# A nanobody against a bacterial host attachment protein

We begin with a nanobody modelled with its CDR3 loop lying along a strand of its target, the host attachment protein of Myxococcales bacterium FL481.

Here is the target: MKLGNTWILVADASRGRILLQRRDGAALERVFTADFRNPGLEPGPTRRQQHQQRRTGPHSAARRDRSQRHAHAEFARELAGTLDQATHAAALDHIVLVAPPALLGEIRTHMSSPARGRVCAELHKDYVRMTDRELTRRLGDVLYFAPRPAV

And here is the starting nanobody: QVQLVETGGGLVQAGGSLRLSCAASGRTSGINTMAWFRQAPGTEREFVALITSYGTTNYADSVKGRFVISRDNDKNMAYLQMNSLKSEDTAIYYCGARAGDIILYGGDPKQFDYWGQGTQVTVSS

Numbering runs sequentially along each chain, without an antibody scheme. Every structure and every verdict on binding here comes from computation rather than experiment.

The binder's I103 and Y105 make backbone hydrogen bonds with target E122 and C120, respectively. Nearby, binder I102 and L104 rest against target V142, and binder D101 meets target K125. From CDR2, Y54 leans on target H124.

## Along the target's strand

Our first design is T56V/G106H. Binder T56, in CDR2, only grazes target R108, while G106, in CDR3, has no lasting contact.

The pair is predicted to be advantageous, and we carry both swaps forward. V56 still just brushes R108, but H106 now lies against target F145. A ring meeting an aromatic neighbour could explain the gain, though this design cannot separate the swaps.

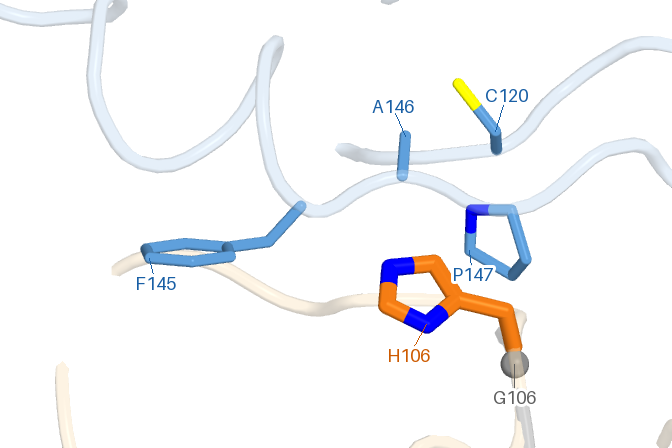
Binder G106H near target C120 and F145, with the old residue gray, the new side chain orange and target residues blue. Each close-up shows one of several predicted models, with close polar atoms joined by dashes; some don't hold up in repeat predictions, and the text doesn't count them.

Next comes L104H, at a CDR3 leucine that, in the best design so far, sits against target A121.

This is predicted to be severely damaging, and no reliable binding arrangement emerges. The largely nonpolar surroundings probably suit a polar ring poorly, so leucine stays.

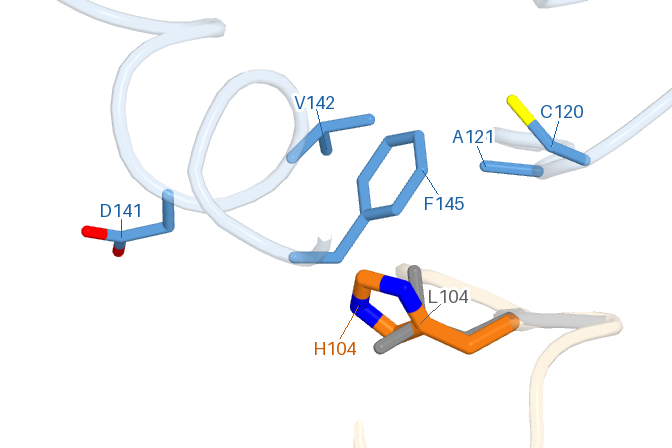
Binder L104H beside target C120, A121 and V142.

What about D101Y/L104A? Binder L104 touches target A121, and D101 lightly contacts target E122, L123, K125 and R138.

The combination is also predicted to be very damaging, leaving the nanobody's placement uncertain. It removes both a negative charge and some hydrophobic bulk, and either loss might be responsible.

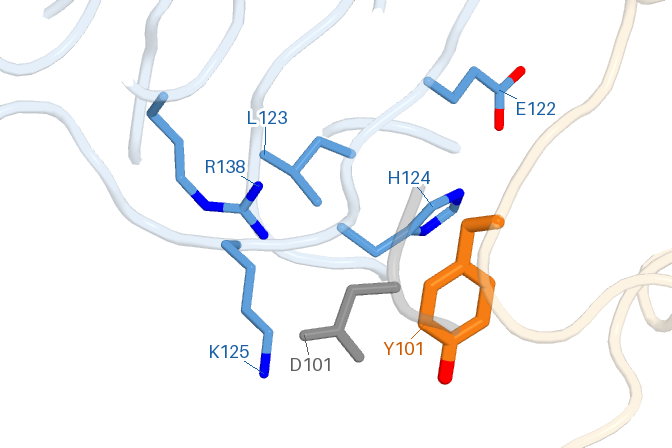
Binder D101Y, overlaid on the earlier design's pose, near target L123, K125 and R138.

D101G changes the aspartate alone, removing the side chain that skims those same target residues.

Even this single swap is predicted to be highly damaging, with no dependable pose. The charge may matter beside the target's positive K125 and R138, and glycine may also loosen the loop. We keep D101.

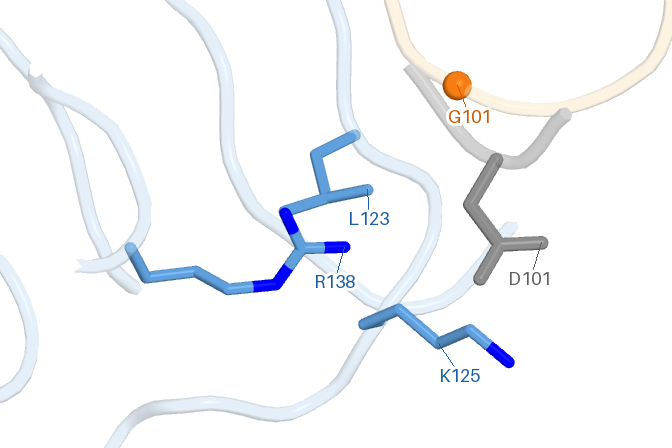
Binder D101G, overlaid on the earlier design's pose, with target L123, K125 and R138.

Now consider Y105Q. This CDR3 tyrosine hydrogen bonds to target R108 and E122, presses against both as well as V119 and C120, and pairs its backbone with C120.

Glutamine is predicted to be advantageous and joins the best design so far. It preserves the hydrogen bonds and the packing, except the packing against R108. Elsewhere, binder I103 gains contact with target H124, and binder K110 with target P147. Perhaps a slimmer polar side chain lets the loop settle while still satisfying its charged partners.

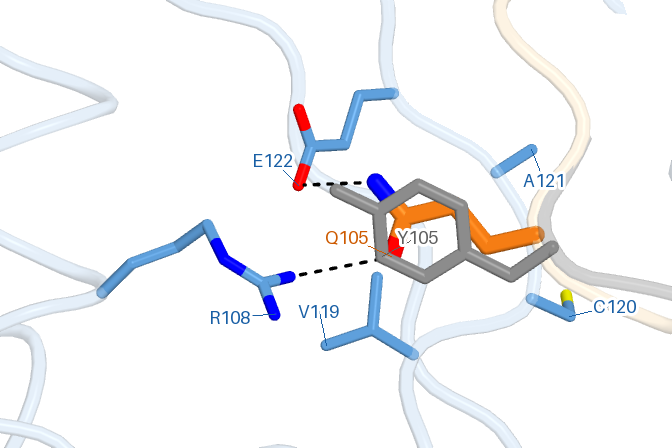
Binder Y105Q among target R108, V119, C120 and E122.

## The surfaces flanking the strand

I102L/K110R/F112L makes three conservative swaps in CDR3. I102 nestles against the target's helical L139 and V142. K110 touches target P147 and shares a backbone hydrogen bond with target R148, which binder F112 just reaches.

Together they are predicted to be strongly damaging, and the model cannot place the binder with confidence. The helix may prefer isoleucine's shape, but we cannot single out one swap.

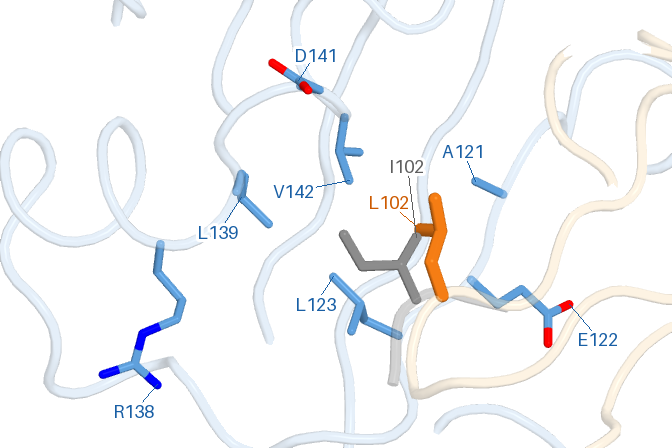
Binder I102L facing target L123, L139 and V142.

Y54W/V56L/I103M brings in larger or longer side chains. In CDR2, Y54 contacts target H124, and V56 by now rests on target R108. In CDR3, I103 touches target E122 and H124 and pairs its backbone with E122.

The set is predicted to be very damaging, without a trustworthy complex to inspect. Crowding is one possible explanation, and none of these swaps is kept.

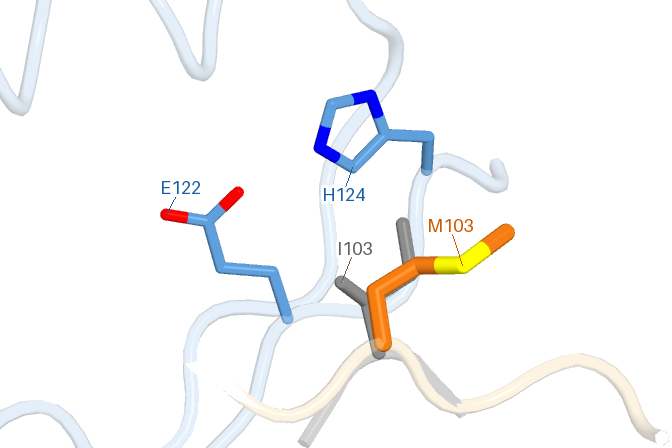
Binder I103M alongside target E122 and H124.

With V56T, we return the valine that lies against target R108 to the original threonine.

The swap is predicted to be tolerated, with essentially no change, so the best design so far retains valine. T56 only grazes R108, and binder K110 loses its packing with target P147. Neither contact seems decisive, which hints that G106H mattered more in our first design.

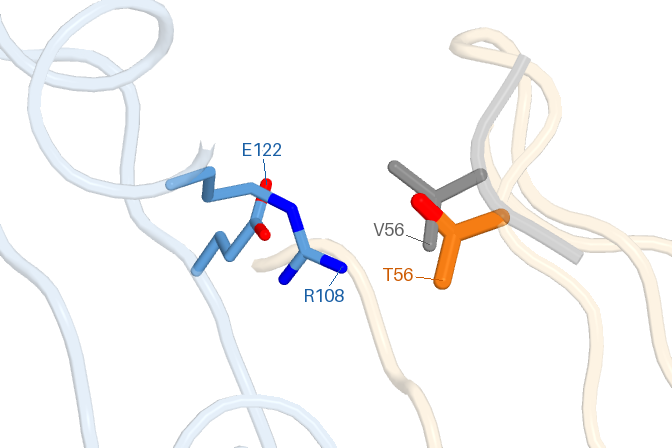
Binder V56T near target R108 and E122.

## The target's C-terminal helix and tail

Take K110S/Q111L, both in CDR3. K110 contacts target P147 and the backbone of R148, while Q111 lies on target F145 and hydrogen bonds to the backbone of A146.

This pair is predicted to be severely damaging. No convincing pose remains, so the contacts cannot tell us whether one swap or their combination is at fault.

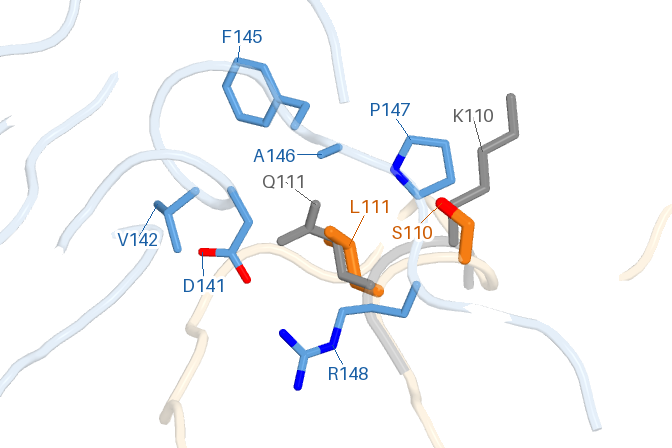
Binder K110S/Q111L, overlaid on the earlier design's pose, near target F145, A146, P147 and R148.

R98D reverses a charge at the base of CDR3. The arginine forms a salt bridge with target D141, but also sits near the target's like-charged R148.

The reversal is predicted to be highly damaging, and the binding geometry becomes uncertain. Facing D141 with another negative charge likely costs more than any relief near R108's fellow arginine in the tail, R148.

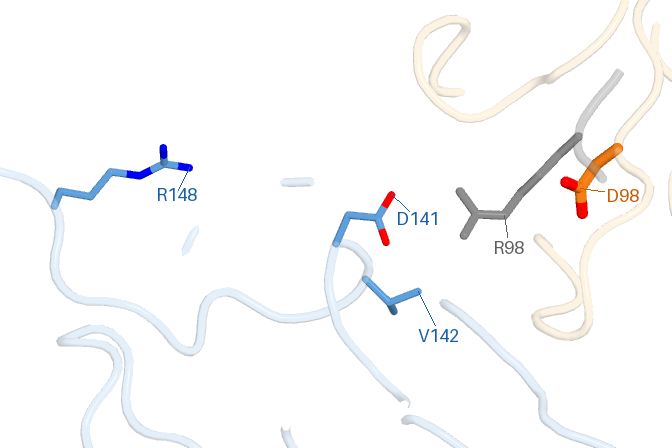
Binder R98D with target D141, V142 and R148.

Q111S shortens only the binder glutamine that touches target F145 and bonds to the A146 backbone.

Serine is predicted to be strongly damaging. It holds no consistent target contact, and binder K110 slips off target P147. The side chain appears too short to reach this surface.

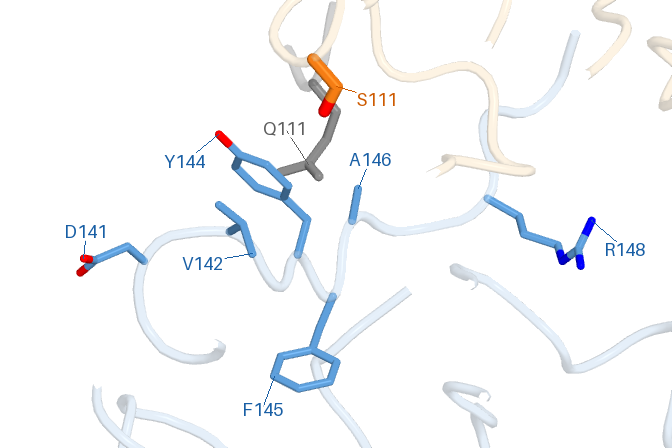
Binder Q111S near target D141, F145 and A146.

R98Y/Q111H/D113Y places three rings in CDR3. R98 has its salt bridge to target D141, Q111 meets target F145 and A146, and D113 lies against target R148 in another salt bridge.

This design is predicted to be very damaging. All three new residues merely brush D141, with H111 also skimming target V142, and binder K110 no longer packs against target P147. Losing both salt bridges and the F145 contact plausibly explains the drop, though their shares are unknown.

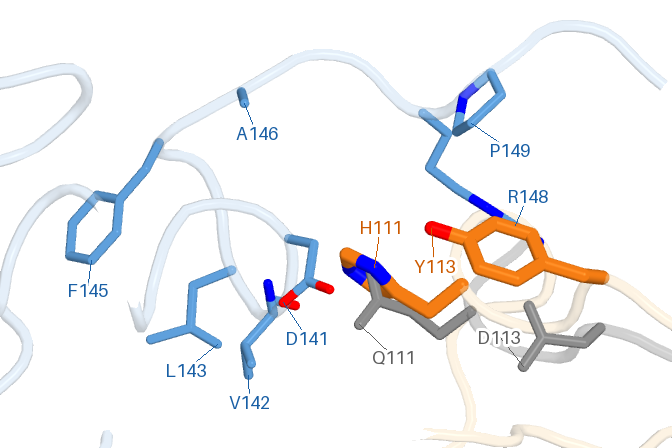
Binder Q111H/D113Y around target D141, F145 and R148.

Now we try V56T/L104V/Q111L. In the best design so far, binder V56 rests on target R108, L104 lightly touches target C120, and Q111 engages target F145 and the A146 backbone.

The trio is predicted to be advantageous, and all three swaps go forward. T56 grazes R108, V104 brushes target C120, A121 and V142, and L111 settles against target D141 and F145. Some packing disappears: binder I103 with target H124, H106 with target M1, and K110 with target P147.

Leucine may offer the reach serine lacks and a better fit to F145 than histidine. Yet Q111L also appears in the damaging pair with K110S, so either K110S drives that loss or leucine depends on its neighbours. No single swap earns the credit.

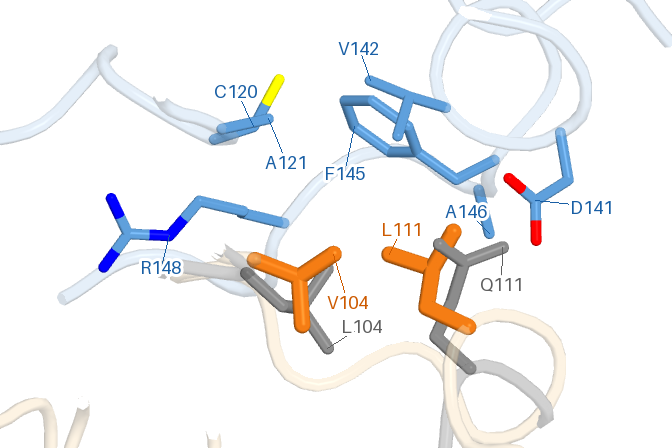
Binder L104V/Q111L with target C120, A121, D141, V142 and F145.

H106G/L111Q restores two starting residues. Binder H106 lies against target C120 and F145, and L111 against target D141 and F145.

Going back is predicted to be damaging. G106 scarcely reaches C120, and Q111 makes a backbone hydrogen bond to target R148. Neither covers F145, suggesting that packing around this ring is valuable, and we retain H106 and L111.

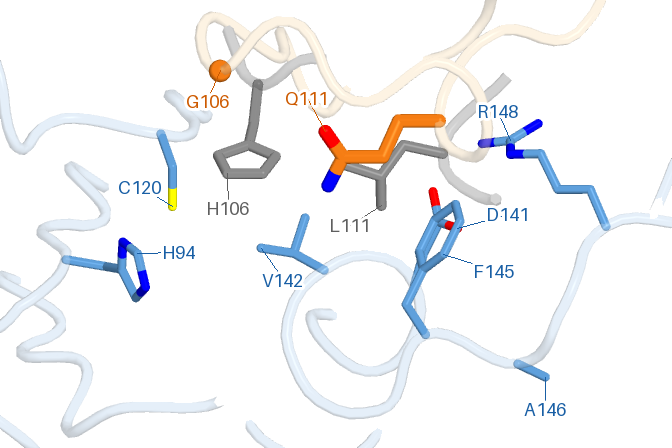
Binder H106G/L111Q near target C120, D141, F145 and R148.

## The CDR2 margin

N58P swaps a CDR2 asparagine that has no persistent contact with the target.

Proline is predicted to be damaging, so N58 stays. P58 makes no lasting contact either, leaving the result unexplained by contacts. Proline restricts the backbone and removes an amide hydrogen, which might disturb the nanobody's own structure.

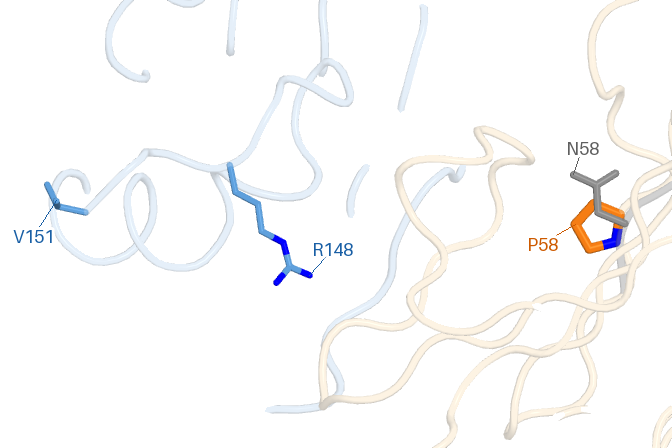
Binder N58P, shown with target R148 and V151.

## The interface as a whole

The best design overall carries L104V/Y105Q/G106H/Q111L, with position 56 back at threonine. Relative to the start, this combination is predicted to be strongly advantageous, and its interface is modelled with confidence.

Here is its sequence: QVQLVETGGGLVQAGGSLRLSCAASGRTSGINTMAWFRQAPGTEREFVALITSYGTTNYADSVKGRFVISRDNDKNMAYLQMNSLKSEDTAIYYCGARAGDIIVQHGDPKLFDYWGQGTQVTVSS

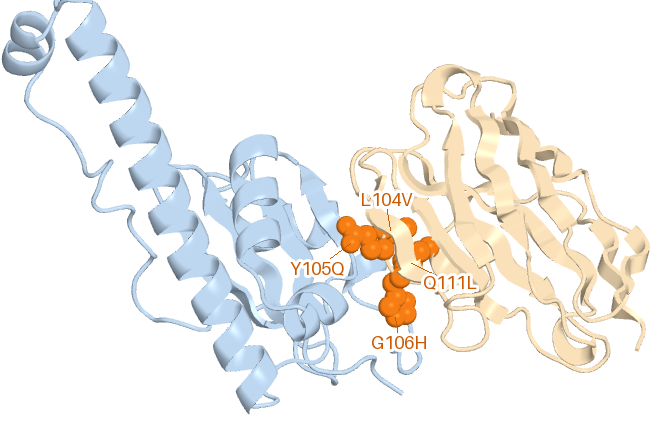
The final complex, with the target pale blue, the binder pale orange and side chains that differ from the start as orange spheres.

So what does this target want? The predictions favor a CDR3 that pairs its backbone with target E122 and C120 through positions 103 and 105. At 105 they prefer glutamine to tyrosine, with hydrogen bonds to target R108 and E122 intact.

Around that pairing, they favor hydrophobic I102 against target L123, L139 and V142, a branched aliphatic residue at 104, and H106 and L111 together on target F145. Aromatic Y54 stays against target H124. Complementary charges complete the modelled interface, with binder R98 facing target D141 and binder D101 facing target R138.

The predictions argue against reversing the charge at binder position 98, and against glycine at 101, histidine at 104, serine at 111 or proline at 58. They also disfavor the joint swaps tried at 54, 56 and 103, and both combinations that replace K110, although the individual culprits remain unresolved.